# Design review: a minibinder against a Ner winged helix-turn-helix protein

The binder covered a mostly helical surface of a Ner winged helix-turn-helix DNA-binding domain-containing protein from Rhodobacterales. Basic side chains lie there alongside small hydroxyl-bearing residues and exposed leucines.

Target sequence: MVTASMSHTVNPAHERLKMELRLRGRSIASVARELEVLRSTVTLVSQGLRRSSKIEKALADAVGTTPAELFPDRYPAEEDRPTEQT

Starting binder: SRKLKAKKILKKLKKILKKVKKNGVKGVNTKKLLKLLNKAINVLVDEDNDDNDEEYQPLYEAIGAAIKDPGSAEKFIVAIEIAIEYLEADL

At the start, the binder's second helix lay along target residues Leu38 to Thr41, and the acidic loop after it met target Lys18, Arg22 and Arg39. The third helix set Tyr60 against target Ser40, Thr43 and Leu44. Each trial mutated the best design so far, called the parent. All structures and binding effects here are predictions, which may be mistaken.

## Trial 1: E55D

E55D left computed binding about level and was not kept. Neither acid at this third-helix position held a steady target contact, although neighbouring Glu54 gained a salt bridge to target Lys18.

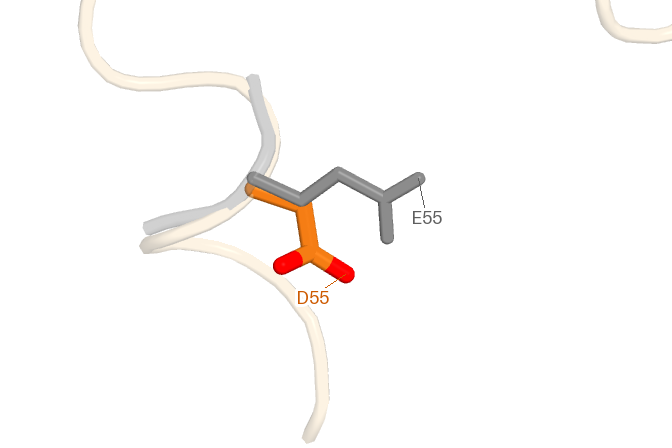
E55D, with the old side chain gray and the new one orange; target residues, blue in other close-ups, are too distant to appear. Each close-up shows one of several predicted models, with close polar atoms joined by dashes; the description keeps to bonds found in a majority of the models.

## Trial 2: D53E

With D53E, computed binding went up, and the variant became the parent. In the third helix, Asp53 had formed a salt bridge with target Arg39 and a hydrogen bond with Thr43. Glu53 kept the Thr43 bond, packed against that residue, and traded Arg39 for a salt bridge to target Lys18 and a hydrogen bond to His14. The extra methylene probably brought these partners within reach.

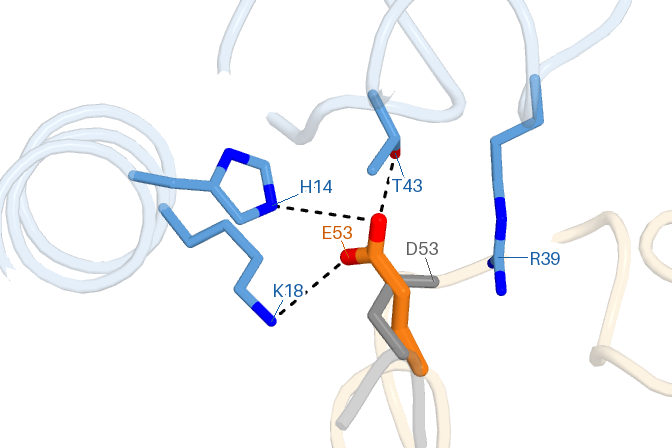
D53E with target His14, Lys18, Arg39 and Thr43.

## Trial 3: D50Y

D50Y scored far below the parent. From the binder's loop, Asp50 had nestled against target Lys18, Ser27 and Ile28 and hydrogen-bonded to the backbone of Ile28 and Ala29. Tyr50 lay against target Lys18 and Arg22 without those bonds, and binder Val45 stopped packing against target Arg39. A small carboxylate suits exposed backbone amides, which the bulky ring probably could not approach.

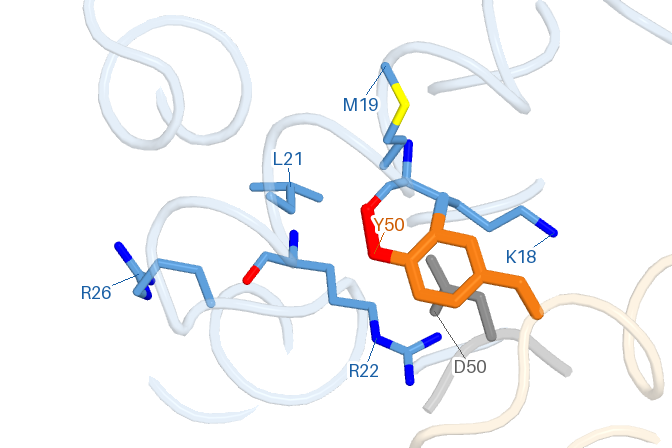
D50Y, with the old binder overlaid on the new pose, near target Lys18, Met19 and Arg22.

## Trial 4: D50P

Computed binding fell steeply with D50P. The variant could not be placed reliably on the target. Proline cannot make aspartate's side-chain bonds to the target backbone, and it may also have distorted the loop.

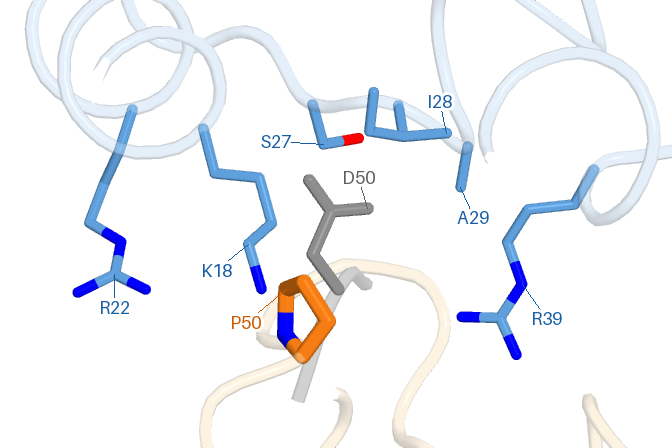
D50P with target Lys18, Ser27, Ile28 and Ala29.

## Trial 5: K39I, Y60R and K68E

Together, K39I, Y60R and K68E scored far below the parent, leaving the binding arrangement uncertain. Binder Lys39 and Lys68 had only grazed the target, whereas Tyr60 had covered target Ser40, Thr43 and Leu44. Swapping that ring for a positive charge near a basic surface seems the likeliest cause, though the three effects were not separated.

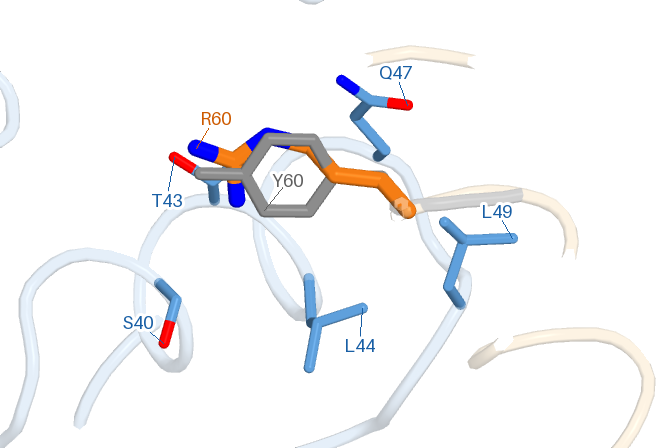
Y60R overlaid on the parent's pose, with target Ser40, Thr43 and Leu44.

## Trial 6: Y60V

Y60V alone sent computed binding far down, and no dependable complex emerged. Valine is hydrophobic but probably too short to span the patch under the tyrosine, and it is less suited to a helix.

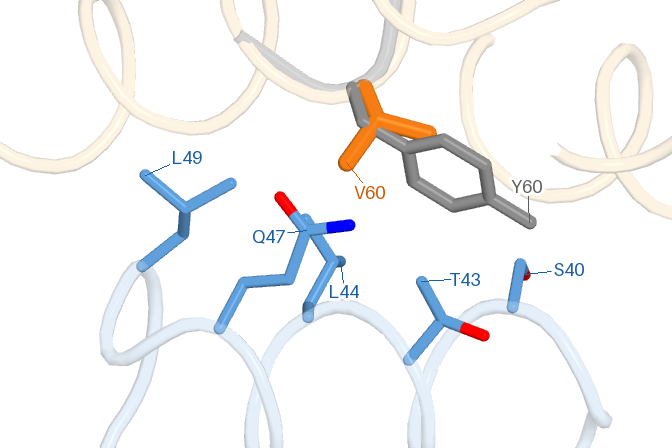
Y60V overlaid on the parent's pose, with target Ser40, Thr43 and Leu44.

## Trial 7: N38Q, V45M and E53L

The combination of N38Q, V45M and E53L scored far below the parent and had no reliable placement. In the second helix, Asn38 had made a backbone hydrogen bond with target Ser40, and Val45 had rested against target Arg39. Leucine could not replace Glu53's polar contacts, but either of the other, longer side chains may also have interfered.

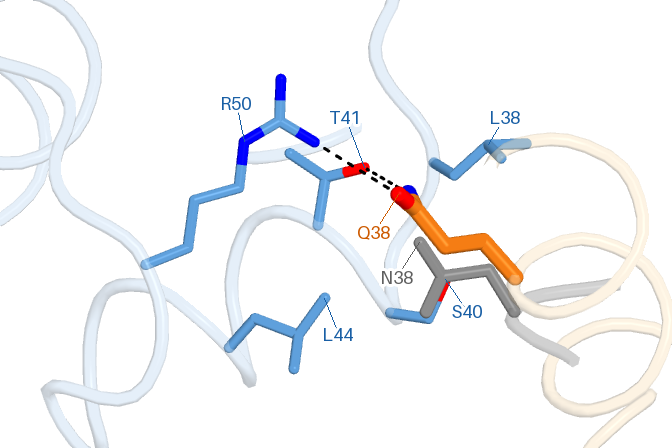
N38Q with target Leu38, Ser40 and Thr41.

## Trial 8: N42F, I67V and E85W

Computed binding dropped sharply with N42F, I67V and E85W. Binder Asn42 had packed against target Leu38, Ile67 had brushed target Leu49, and Glu85 in the fourth helix had no steady partner. Crowding at position 42 is possible, but the modelled complex was too uncertain to assign a cause.

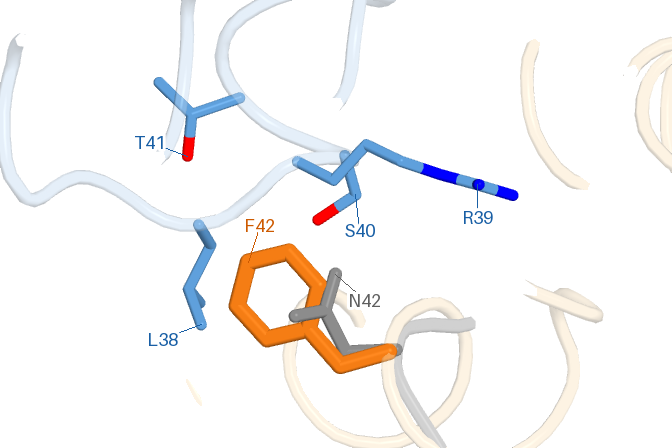
N42F overlaid on the parent's pose, with target Leu38, Arg39, Ser40 and Thr41.

## Trial 9: N38V

N38V scored above the parent and was carried forward. Val38 packed against target Ser40, and binder Asn42 took up a backbone hydrogen bond with that serine in place of Asn38's. Binder Glu53 gained a salt bridge to target Arg39 but approached the like-charged Glu15, while binder Asp51 lost its bridge to target Arg22. The benefit may reflect this wider resettling as much as the valine's own packing.

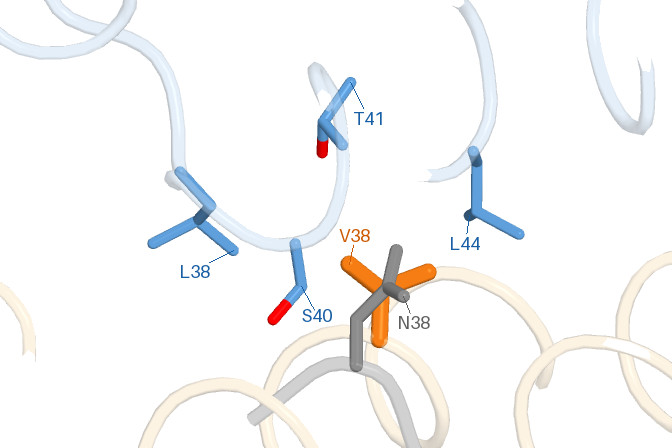
N38V with target Leu38, Ser40, Thr41 and Leu44.

## Trial 10: E53D

On the reversion E53D, computed binding went far down, with no trustworthy bound arrangement. The shorter acid presumably could not sustain Glu53's links to target His14, Lys18, Arg39 and Thr43 together. Since the starting binder had docked with Asp53, the cost apparently depended on position 38 too.

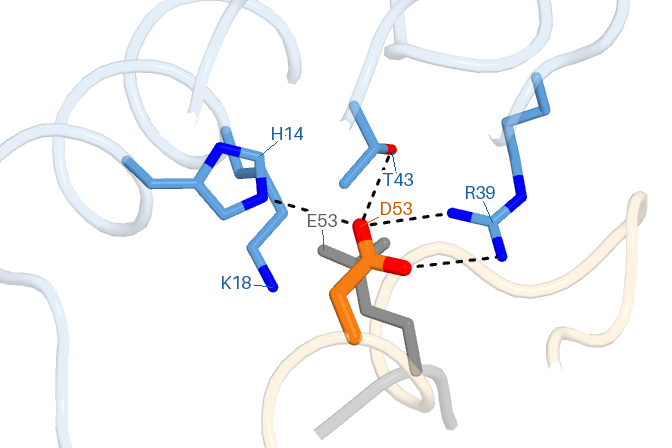
E53D with target His14, Lys18, Arg39 and Thr43.

## Trial 11: E47L, E53Y and K68F

The variant with E47L, E53Y and K68F scored far below the parent and could not be positioned with confidence. Binder Glu47 had only skimmed target Ala29 and Arg33, and binder Lys68 had no steady contact. Losing the Glu53 carboxylate is a plausible explanation, but the other mutations cannot be excluded.

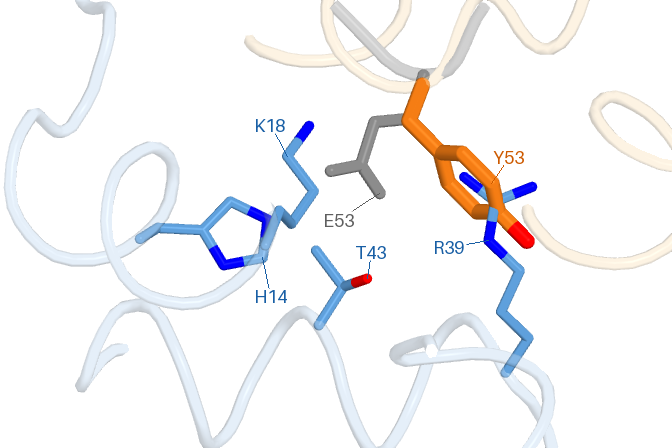
E53Y overlaid on the parent's pose, with target His14, Lys18, Arg39 and Thr43.

## Trial 12: E55D

Repeated on the current parent, E55D brought computed binding down. Position 55 again had no steady target contact, and binder Asp50 gained a salt bridge to target Arg39. These contacts do not explain the decline.

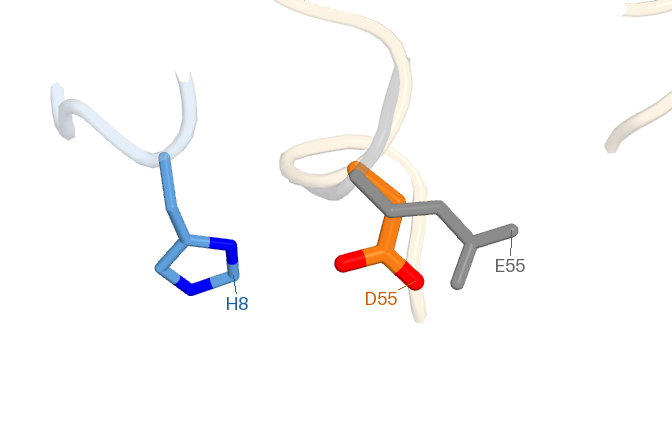
E55D with target His8.

## Trial 13: E47M

E47M scored far below the parent, and its placement was uncertain. The loop glutamate's faint contact with target Ala29 and Arg33 hardly accounts for this, though its charge may have helped near a basic surface.

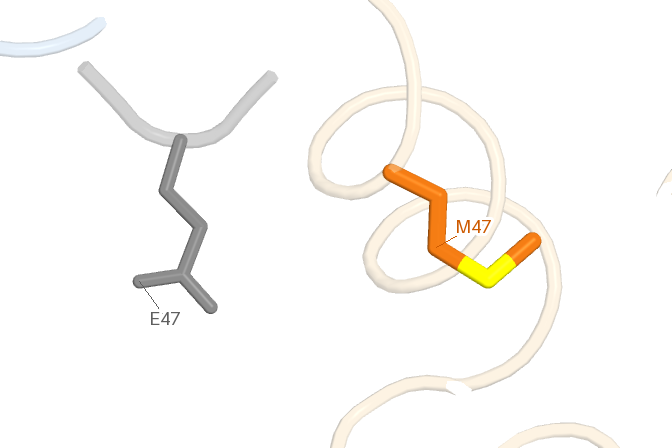
E47M overlaid on the parent's pose, with no target residue near enough to draw.

## Trial 14: A6K, Q57E and E85K

With A6K, Q57E and E85K, computed binding fell a long way and no reliable complex formed. Only binder Gln57 had held steady contacts, packing against target Thr9 and hydrogen-bonding to Gln47. Glutamate lacks its amide donor, and the added lysines may have been unfavorable beside a basic target; either could have contributed.

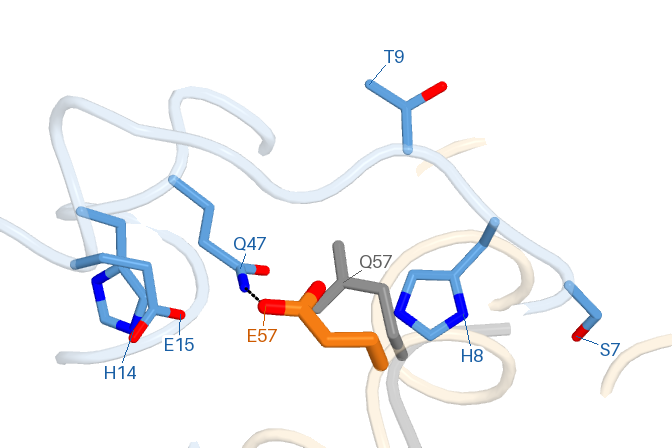
Q57E with target Thr9, His14, Glu15 and Gln47.

## Trial 15: D50W

D50W scored far below the parent, without a well-defined pose. Like tyrosine and proline, tryptophan removed the small acid that had bonded to the backbone of target Ile28 and Ala29, suggesting a shared cause.

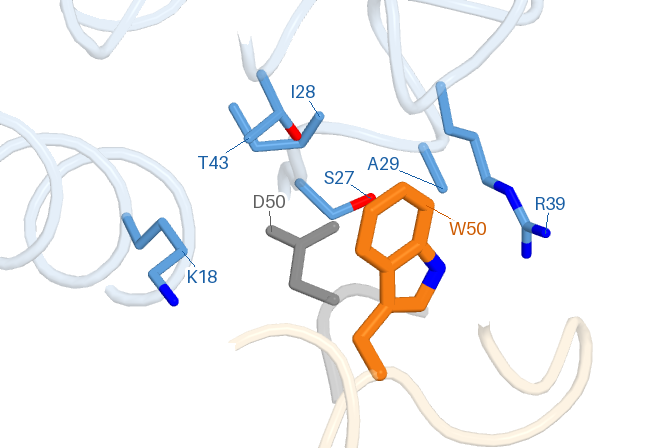
D50W with target Lys18, Ser27, Ile28, Ala29 and Arg39.

## Trial 16: E54S

Computed binding went far down with E54S. Neither residue contacted the target steadily. In the binder's loop, Asp50 lost its bond to the backbone of target Ala29, while Asp48 and Asp50 gained salt bridges to target Arg33 and Arg39, respectively. These mixed changes leave the large drop unexplained.

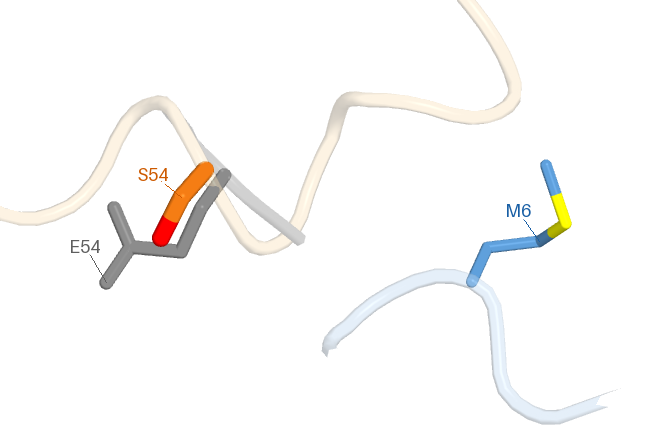
E54S with target Met6.

## Trial 17: V45R, D46E and E47D

V45R, D46E and E47D together scored far below the parent and gave no dependable docking. Binder Val45 had packed against target Arg39, with which binder Asp46 shared a backbone hydrogen bond. An arginine there might repel Arg39, although changing the lengths of both loop acids could also have mattered.

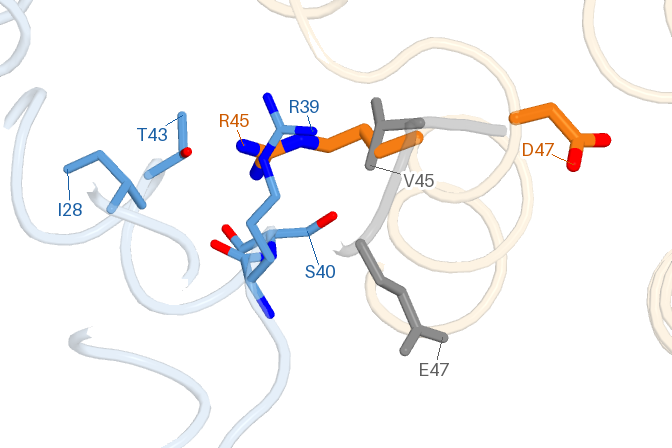
V45R and E47D overlaid on the parent's pose, with target Ile28, Arg39, Ser40 and Thr43.

## Trial 18: V38N, D46G and I67E

With V38N, D46G and I67E, computed binding went far up, and all three were kept. The pose shifted. Where Val38 had simply rested on target Ser40, Asn38 hydrogen-bonded to that serine and to the backbone of Arg39 and Ser40, and packed against Leu38. Gly46 retained the backbone bond with target Arg39, perhaps with less loop strain. Ile67 had only brushed target Leu49 and Arg50, whereas Glu67 formed a salt bridge with Arg50 and a hydrogen bond with Thr41.

Binder Leu34 and Ile41 also gained packing against target Leu38 and Arg39, respectively, while binder Asn42 exchanged its earlier contacts for a hydrogen bond to the Arg39 side chain. No single mutation can be credited.

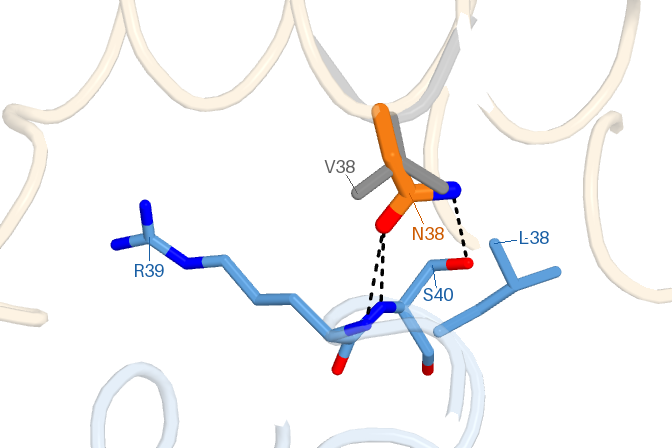
V38N, with the old binder overlaid on the new pose, beside target Leu38, Arg39 and Ser40.

## Trial 19: N42Y

N42Y scored about level with the parent and was not kept. Tyr42 replaced the hydrogen bond to target Arg39 with packing against Ala29 and Arg39, apparently an even trade.

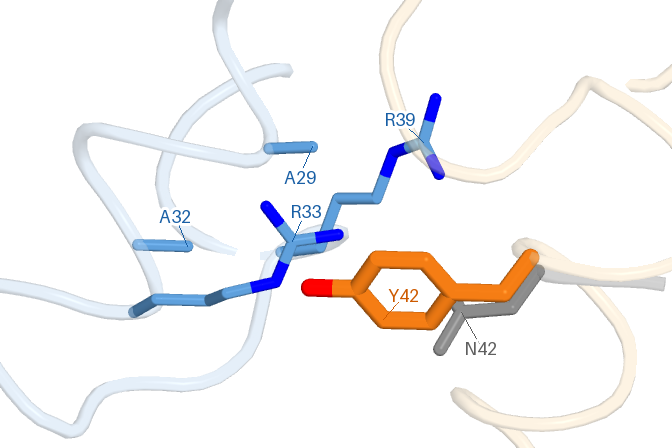
N42Y with target Ala29, Ala32, Arg33 and Arg39.

## The final design and what the target wants

The best design came from trial 18 and scored far above the start, with a confidently predicted interface. It carried D46G, D53E and I67E, with position 38 back at asparagine.

Final binder: SRKLKAKKILKKLKKILKKVKKNGVKGVNTKKLLKLLNKAINVLVGEDNDDNEEEYQPLYEAIGAAEKDPGSAEKFIVAIEIAIEYLEADL

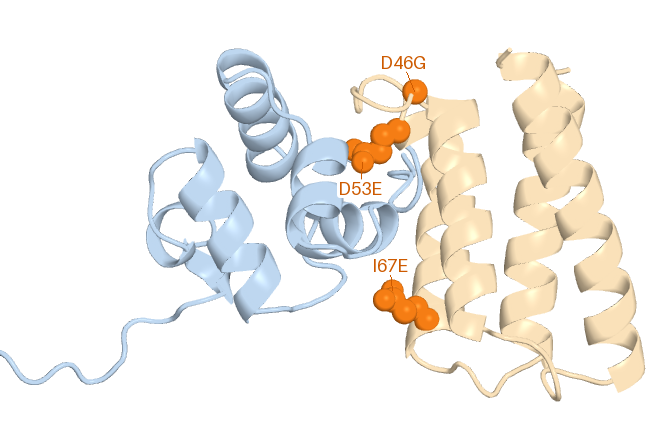
The final complex, with the target pale blue, the binder pale orange and the side chains that differ from the start as orange spheres.

The predictions favor precisely placed acids on the binder: a short Asp50 against the target backbone at Ile28, and a longer Glu53 reaching target His14, Lys18 and Thr43. They also favor a broad ring at position 60 over target Ser40 and Thr43. Asn38, Gly46 and Glu67 are favored as a set, engaging target Leu38 to Thr41 and Arg50. In that setting, binder position 42 accepts asparagine or tyrosine.

The predictions argue against bulky residues or proline at binder position 50, shortening positions 53 or 60, and, less certainly, adding positive charge. They also favor keeping binder Glu47, Glu54 and Glu55, where mutations could lower computed binding despite little direct contact with the target.